Mutations in a minibinder against a DUF1579 domain-containing protein

The target is a DUF1579 domain-containing protein from Cytophagales.

Target sequence: MKQFSKILFVAIFLGSFMLSSQASAQVTWKKPLHFLYKGTMTGNGKTLYITMGFYWDNNDGKVAGEYYYGSGKNGTIDFDGYYNAKTKTLAVSEFITNDNGERRYVRNTFEGKSAGGWYKGRFIIESEKKVYNFAVKLIKVYKR

Starting binder sequence: MDEENFTPEEVVKIIEIFEGLEEITPEYKETIKKMFEHFRKNDKEAYEDFKVAITLTAYAGESKDPGQKEMLRVKAKDIFEALKEKYKAQ

Predicted starting complex, target first:
């Protein structure tokens, strides 16, 4: 009985996750997520919708995940980086994995603050010298 | 009957209790229910934030990994603090 409310709440949350995974256009995450954020990136006259999944998001240390634009029809983009708990800064960089399994960083970075259930800051595309403001909100937590 | 509504000051006090918890235990079941009912009627954004924060607190209490437990607690505390500040401004 002590965990009845927690079990029911978690079951509803998990049920929503399972329903969202049934569509043929649904994104397949490469690893089980711990956290799911959703929001936007704004700049250059555009608003782009993004979904960021974190495999882990430690209180101070390395983080990793993958994200996608819009519906995710073009797949996900891998990232890893670092969270500094003293400053609440979270910075992650995109990478591509070569056929040989080697990572190549493409100089596209999210740099911002992770606090209050939000991850907000700037997304920087160095090759195009473009900067977007982004804001994503923690919307789902997975039991691990 | 209509005691399911809380004043902003009452909301802040209840959030301060949850902000300090390391886990969700059964004695908080009724308080959580009443907070969900209040937010559902009066502040849907707060309803979703409270749900996420309570879930984080519950998972932190169940975690056996000290690093994971602390990370979940910090994320929950951040959300509770944001909710508290929202209601202090009222």
């Amino acid at each position: 009985m002590k965990q009845f409310s927690k079990i029911l709440f978690v079951a509803i949350f998990l049920g929503s996750f399972m329903l969202s995974s049934q569509a043929s256009a649904q994104v397949t995450w490469k690893k089980p997520l711990h956290f799911l954020y959703k929001g936007t990136m704004t700049g250059n006259g555009k608003t782009l919708y993004i979904t960021m999944g974190f495999y882990w998001d430690n209180n101070d240390g390395k983080v990793a995940g993958e994200y996608y634009y819009g519906s995710g029809k073009n797949g996900t983009i891998d990232f890893d980086g670092y969270y500094n708990a003293k400053t609440k800064t979270l910075a992650v960089s995109e990478f591509i994995t070569n056929d040989n399994g080697e990572r190549r960083y493409v100089r596209n970075t999210f740099e911002g603050k992770s606090a209050g259930g939000w991850y907000k800051g700037r997304f920087i595309i160095e090759s195009e010298k473009k900067v977007y403001n982004f804001a994503v909100k923690l919307i789902k937590v997975y039991k691990r | 009957m209509d005691e399911e509504n809380f004043t902003p000051e009452e909301v802040v006090k209840i959030i301060e209790i949850f902000e300090g918890l390391e886990e969700i235990t059964p004695e908080y079941k009724e308080t959580i229910k009443k907070m969900f009912e209040h937010f559902r009627k009066n502040d849907k954004e707060a309803y979703e934030d409270f749900k996420v924060a309570i879930t984080l607190t519950a998972y932190a209490g169940e975690s056996k990994d000290p690093g994971q437990k602390e990370m979940l607690r910090v994320k929950a505390k951040d959300i509770f603090e944001a909710l508290k500040e929202k209601y202090k401004a009222q």

All structures and binding effects described here are computed predictions, not measurements.

Mutant 1. P26I, E62L and I79F alter the starting binder, whose Pro26 grazes target Lys2, Glu62 forms a salt bridge with target Lys143, and Ile79 rests on target Gly117. Taken together, the mutations are predicted to disfavor binding strongly. No reliable bound structure emerges. Leucine cannot keep the salt bridge, which may contribute, but the three effects cannot be separated.

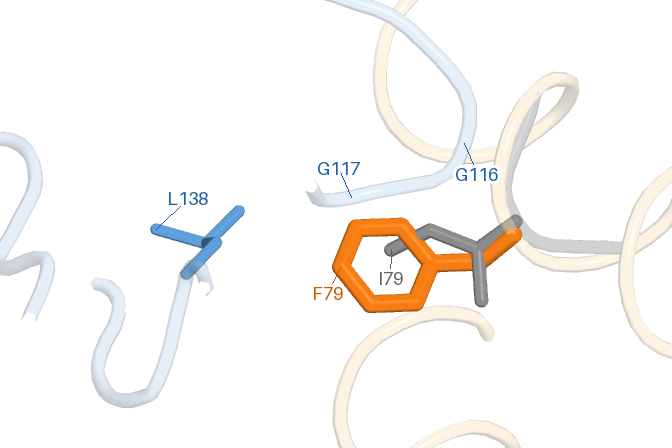
I79F, overlaid on the earlier pose near target Gly116, Gly117 and Leu138, with the old side chain gray, the new one orange and target residues blue. Each close-up shows one of several predicted models, with close polar atoms joined by dashes; the description keeps to bonds found in a majority of the models.

Mutant 2. E45I, Y59K and Q68E change binder helices 3 and 4. Glu45 pairs with target Lys137, Tyr59 lies against target Val141, Tyr142 and Lys143, and Gln68 touches target His34. Introduced into this binder, the trio is a major predicted setback. Its placement becomes uncertain, plausibly because a charge pair and a broad aromatic contact disappear together.

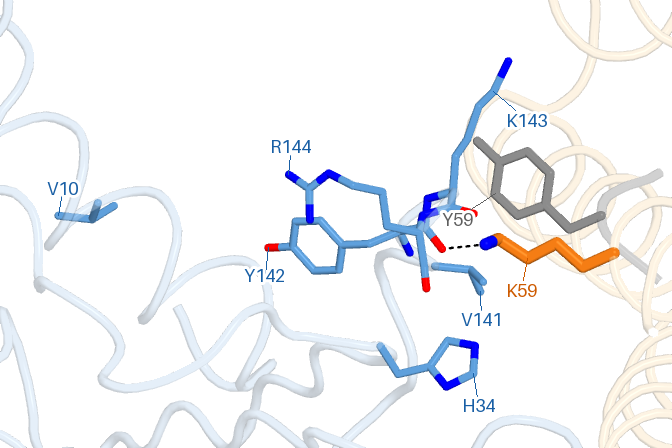
Y59K with target Val141, Tyr142 and Lys143.

Mutant 3. D78K and A82G fall in binder helix 4, where Asp78 forms a salt bridge with target Lys88 and touches target Ala115, while Ala82 brushes target Gly116. With these mutations, predicted affinity falls sharply. No dependable pose is found. The new lysine may repel target Lys88, and glycine tends to destabilize helices.

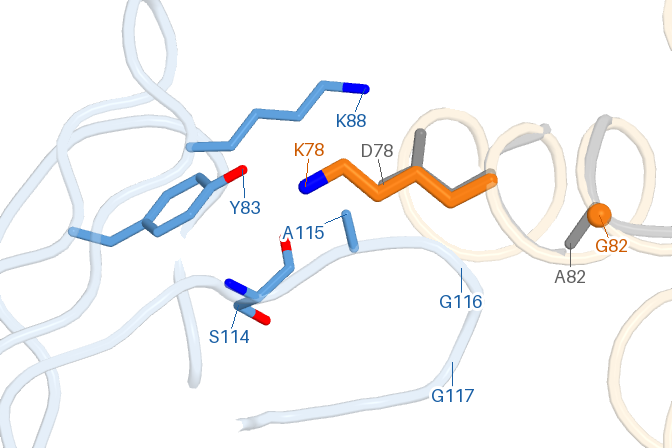
D78K and A82G, overlaid on the earlier pose near target Lys88, Ala115 and Gly116.

Mutant 4. E62H and M71L replace the binder's partner for target Lys143 and a helix 4 methionine lying against target Phe35, Asp57 and Asn58. The bottom line is much poorer predicted binding. The complex cannot be modelled with confidence. Histidine lacks glutamate's negative charge, and branched leucine may fit less readily than flexible methionine.

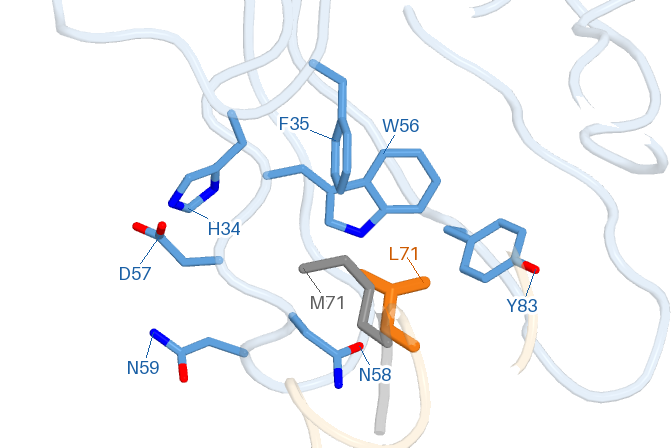
M71L with target Phe35, Asp57 and Asn58.

Mutant 5. L56F and Y59M alter two residues in binder helix 3 that both contact target Val141, with Tyr59 also reaching target Tyr142 and Lys143. This mutant's predicted affinity decreases greatly. It has no well-defined pose. Both replacements are hydrophobic, so shape may matter here as well as nonpolar character.

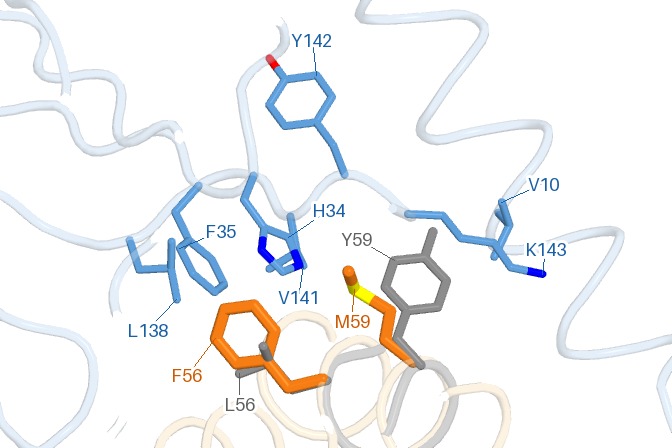
L56F and Y59M, overlaid on the earlier pose near target Leu138, Val141, Tyr142 and Lys143.

Mutant 6. L72G and A82I change binder Leu72, which sits against target Phe35, and Ala82, at the fringe of target Gly116. Taken as a pair, they appear to disfavor binding in the model. Gly72 makes no lasting contact, and Ile82 still only skims the target. Binder Glu70 and Asp78 lose their packing on target Asn59 and Ala115, respectively. Uncovering the Phe35 ring is a likely cost.

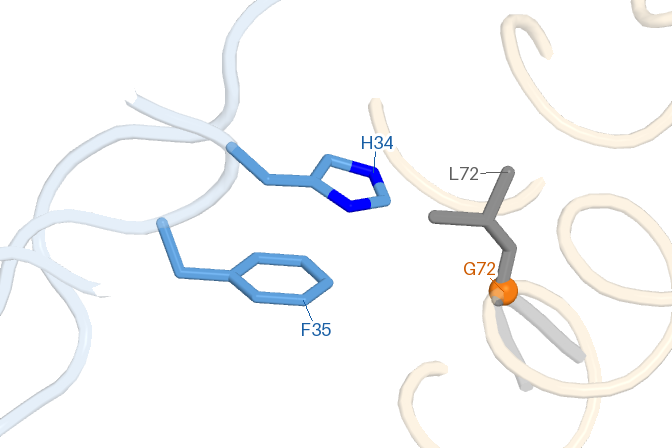
L72G with target His34 and Phe35.

Mutant 7. The mutations are I24Q, V52G and Y59M. Binder Ile24, in a loop, touches target Lys6 and makes a backbone hydrogen bond with it; Val52 contacts target Leu138; and Tyr59 covers target residues 141 to 143. In this binder, the combination is a severe predicted setback. No trustworthy complex results, perhaps because helix 3 loses nonpolar bulk at two contact points.

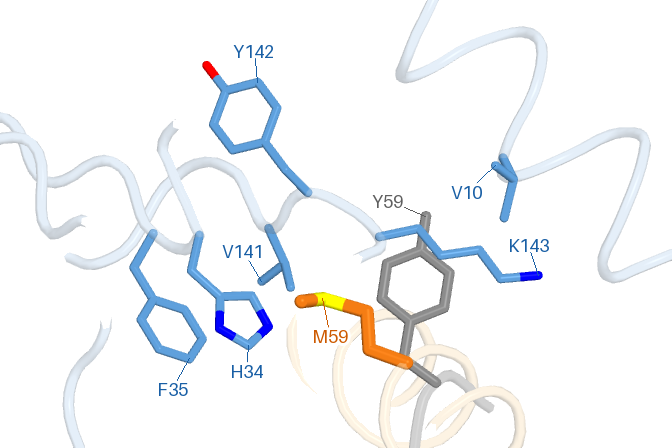
Y59M, overlaid on the earlier pose near target Val141, Tyr142 and Lys143.

Mutant 8. K29R and D49A replace Lys29 in binder helix 2, which grazes target Phe4, and Asp49 in helix 3, which pairs with target Lys137. So modified, the binder falls in predicted affinity. Neither new residue holds a contact, the pose shifts, and binder Glu70 leaves target Asn59. The lost salt bridge seems the likelier cause, since Lys29 had so little contact to lose.

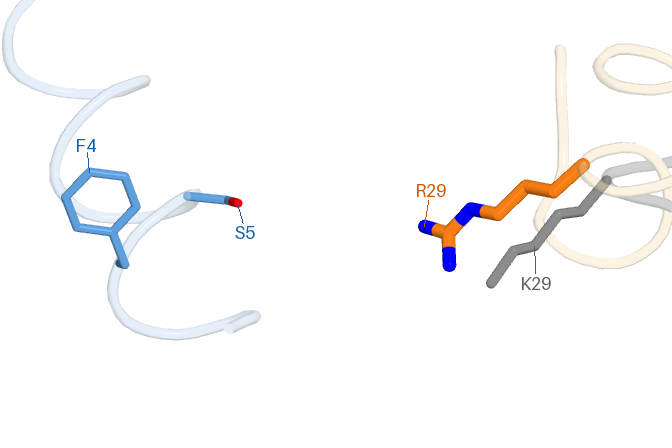
K29R with target Phe4 and Ser5.

Mutant 9. Y59V and M71H change the binder's tyrosine beside target residues 141 to 143 and its methionine beside target Phe35, Asp57 and Asn58. The net prediction is far poorer binding. The binder finds no convincing position. Valine is much shorter than tyrosine and histidine more polar than methionine, so both packing sites may suffer.

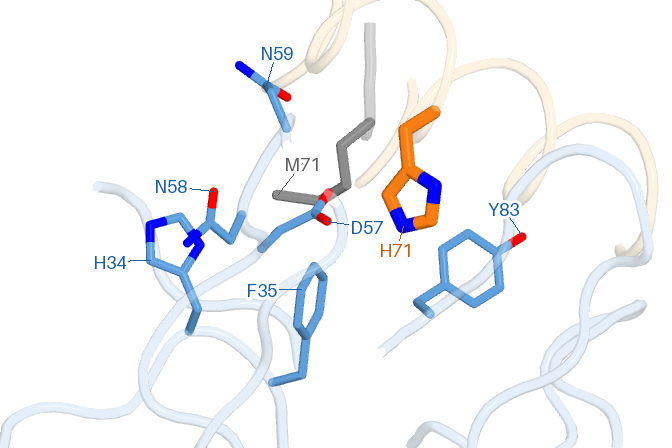
M71H with target Phe35, Asp57 and Asn58.

Mutant 10. D49E lengthens a binder residue paired with target Lys137, and I79R replaces the one resting on target Gly117. The mutant's computed affinity decreases steeply. Its pose is unresolved, and the starting design remains the running best. Because D49E preserves charge, suspicion falls more on placing a long, charged arginine against the target's glycine loop.

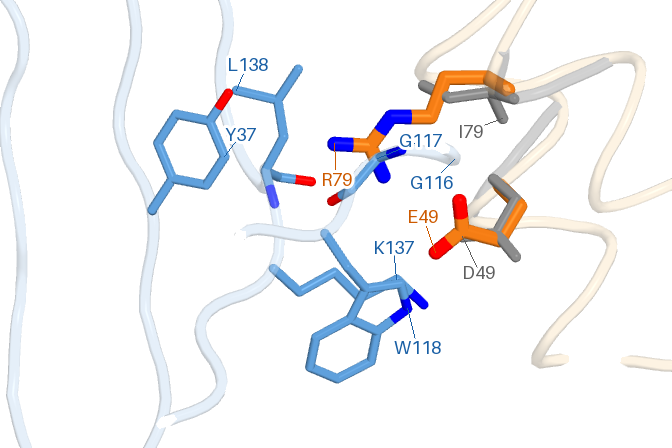
D49E and I79R, overlaid on the earlier pose near target Gly117, Lys137 and Leu138.

Mutant 11. N5E, E10Q and K75E come next. Binder Asn5 and Glu10 make no persistent target contact. Lys75, in helix 4, packs against target Phe35 and Asp57, forms a salt bridge with the latter, and hydrogen-bonds to target Tyr37. Taken together, the mutations are predicted to favor binding, and all three enter the running best. The pose shifts, and Glu75 hydrogen-bonds to target Tyr83 and Ser114. Binder Met71 trades target Asp57 for Trp56 and Tyr83, binder Tyr59 gains target Leu33, and binder Glu70 loses target Asn59. Better packing on the aromatic rings may explain the gain. Positions 5 and 10 still make no contact, so K75E is the likeliest driver, though it is not tested alone.

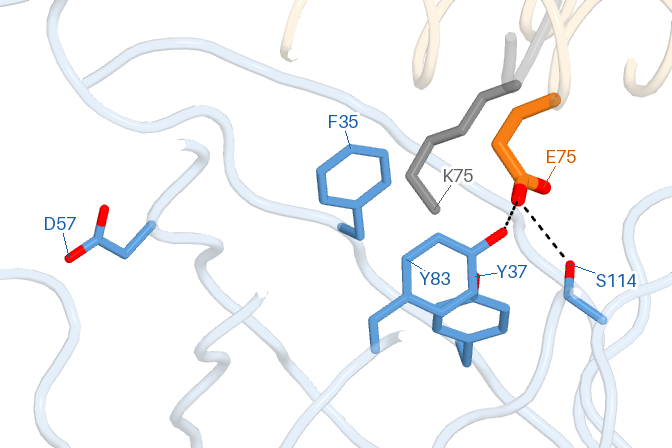
K75E with target Phe35, Tyr37, Asp57, Tyr83 and Ser114.

Mutant 12. E62L and I79V alter the new running best, where Glu62 pairs with target Lys143 and Ile79 lies on target Gly117. Introduced here, they are a large predicted setback. The binder moves: Leu62 contacts target Gln3, Lys6, Ile7, Val10 and Trp29, while Val79 only brushes target Gly116 and Gly117. Binder Glu23, Pro26 and Lys29 also pick up residues near the target's N-terminus. These contacts apparently do not compensate for the lost salt bridge and looser fit at the loop.

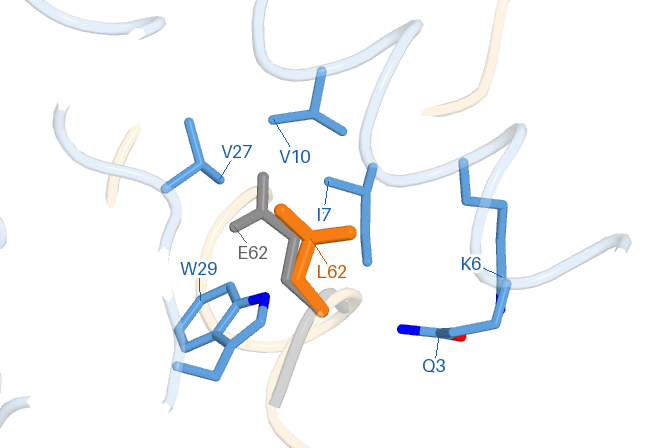
E62L, with the earlier binder overlaid on the mutant's pose, near target Gln3, Lys6, Ile7, Val10 and Trp29.

Mutant 13. L56M and Q68L replace binder Leu56, which contacts target Val141, and Gln68, which now lies on target Trp56. With these mutations, predicted affinity rises, and both join the running best. Met56 spans target Leu138 and Val141, and Leu68 keeps the tryptophan contact. Binder Thr55 gains target Val141, and binder Glu70 gains target Ala85. Flexible methionine may fill a space that the rigid phenylalanine of mutant 5 could not, while leucine offers the indole ring a more nonpolar partner.

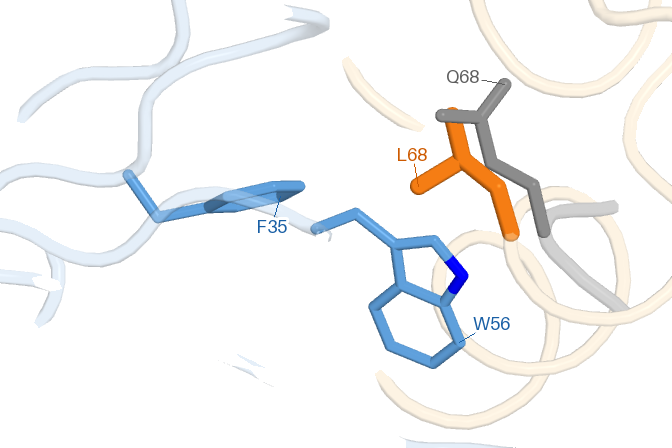
Q68L, with the earlier binder overlaid on the mutant's pose, near target Phe35 and Trp56.

Mutant 14. E75L and D78E change binder helix 4. Glu75 hydrogen-bonds to target Tyr83 and Ser114 and packs on the tyrosine. Asp78 pairs with target Lys88, touches Ala115 and hydrogen-bonds to the Gly116 backbone. The bottom line is improved predicted binding, and both mutations are kept. Leu75 packs on target Phe35, while Glu78 lies along target Ser114 and Ala115, hydrogen-bonding to the serine and the alanine's backbone. Binder Asp65 and Ala82 gain packing on target Trp56 and Gly116, respectively, although binder Thr55 loses target Val141. The longer acid seems to take over the Ser114 bond, leaving position 75 free for nonpolar packing.

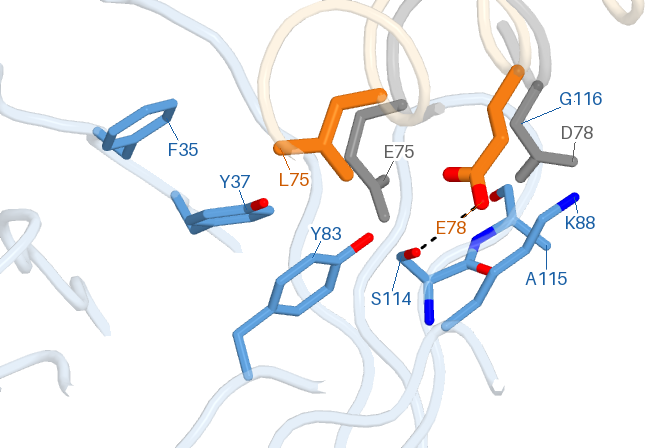
E75L and D78E with target Phe35, Tyr83, Lys88, Ser114, Ala115 and Gly116.

Mutant 15. The mutations are K29R, L68F and I79F. Binder Lys29 has no stable contact, Leu68 lies on target Phe35 and Trp56, and Ile79 meets target Gly117. This mutant's predicted affinity decreases. Arg29 stays unengaged, Phe68 adds target Leu33, Phe79 adds target Leu138, and binder Glu78 gains contacts with target Gly116 and Gly117. However, binder Asp65 loses its hydrogen bond and packing with target Trp56, and binder Glu70 leaves target Ala85. The larger rings may displace useful neighboring contacts.

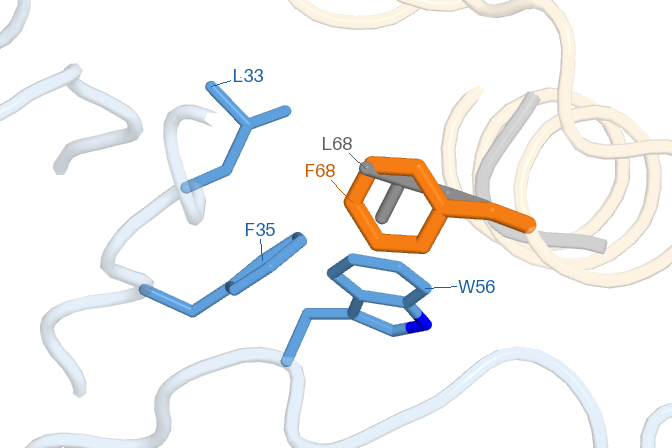
L68F with target Leu33, Phe35 and Trp56.

Mutant 16. E45L, A58P and I79V replace a binder partner of target Lys137, a noncontacting alanine in helix 3, and the isoleucine on target Gly117. Taken as a set, they are predicted to disfavor binding heavily. Leu45 and Pro58 make no steady contact, Val79 merely skims the glycine loop, and binder Tyr59 and Leu72 both lose target Leu33. Proline may distort the helix, compounding the loss of a salt bridge.

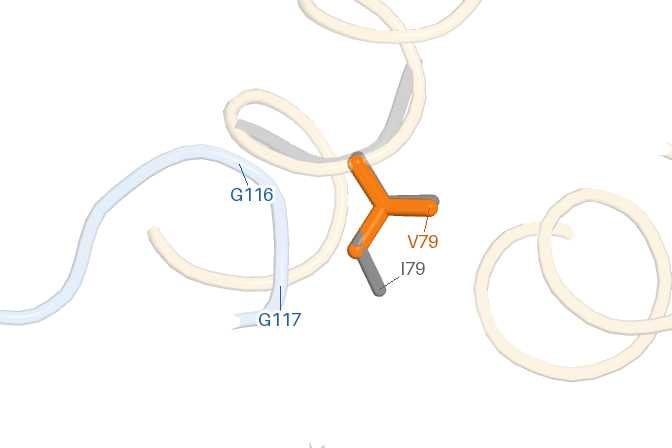
I79V with target Gly116 and Gly117.

Mutant 17. L68I and L75F change two binder leucines that contact target Phe35, with Leu68 also on target Trp56. In this binder, the pair is a major predicted setback. Ile68 keeps Trp56 but exchanges Phe35 for target Asp57 and Asn58, and Phe75 touches target Phe35, Trp56 and Tyr83. Binder Tyr59, Asp65 and Glu78 gain packing on target Tyr142, Asn58 and Lys88, respectively, but Asp65 loses target Trp56 and binder Glu70 loses target Ala85. Altered branching and added bulk may upset the fit, though the contacts do not fully explain so large a drop.

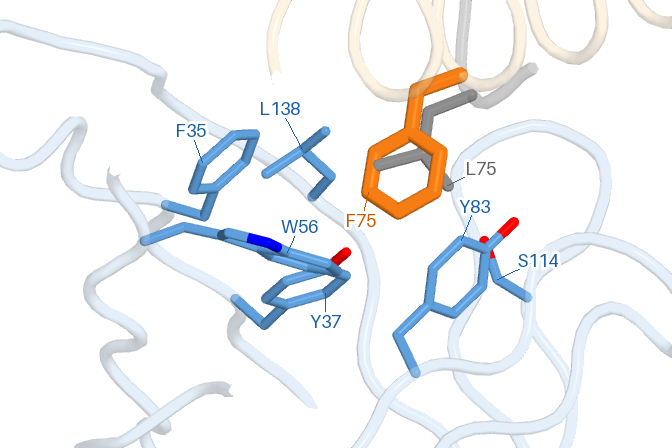
L75F with target Phe35, Trp56 and Tyr83.

The best design overall is mutant 14, carrying N5E, E10Q, L56M, Q68L, K75L and D78E relative to the start. Its predicted binding is far better than the starting design's, and its interface is modelled with confidence.

Final binder sequence: MDEEEFTPEQVVKIIEIFEGLEEITPEYKETIKKMFEHFRKNDKEAYEDFKVAITMTAYAGESKDPGLKEMLRVLAKEIFEALKEKYKAQ

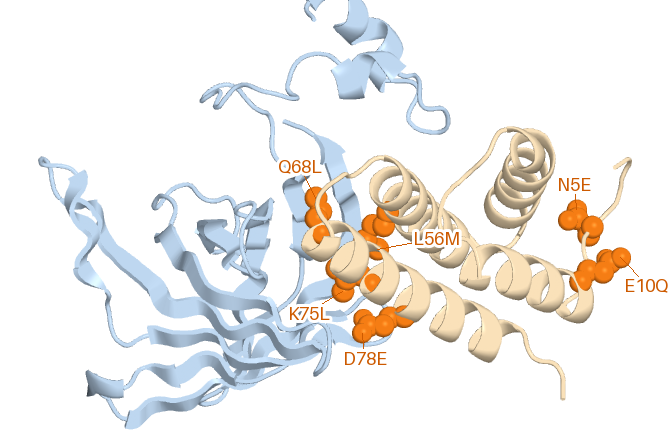
The final complex, with the target pale blue, the binder pale orange and side chains that differ from the start as orange spheres.

The predictions favor a binder that covers two nonpolar patches on this target. From helix 4, Leu68, Met71, Leu72 and Leu75 meet the patch formed by target Leu33, Phe35, Trp56 and Tyr83, where leucine and methionine appear to fit well. From helix 3, Val52, Met56 and Tyr59 follow target Leu138, Ile139 and Val141, supplying a compact aliphatic side chain, a flexible one and an aromatic ring.

Around these patches, the predictions favor acids: binder Glu45 and Asp49 for target Lys137, Glu62 for target Lys143, Asp65 for target Trp56, and Glu78 for target Ser114 and the Ala115 backbone. Isoleucine at binder position 79 and alanine at 82 suit the target's loop at Gly116 and Gly117.

Changes to avoid include removing those acids, replacing binder Tyr59, Met71 or Ile79, putting phenylalanine at binder positions 56, 68 or 75, and introducing glycine or proline into the contacting helices. Every mutant combines several mutations, so each preference is an inference from their joint predicted effects.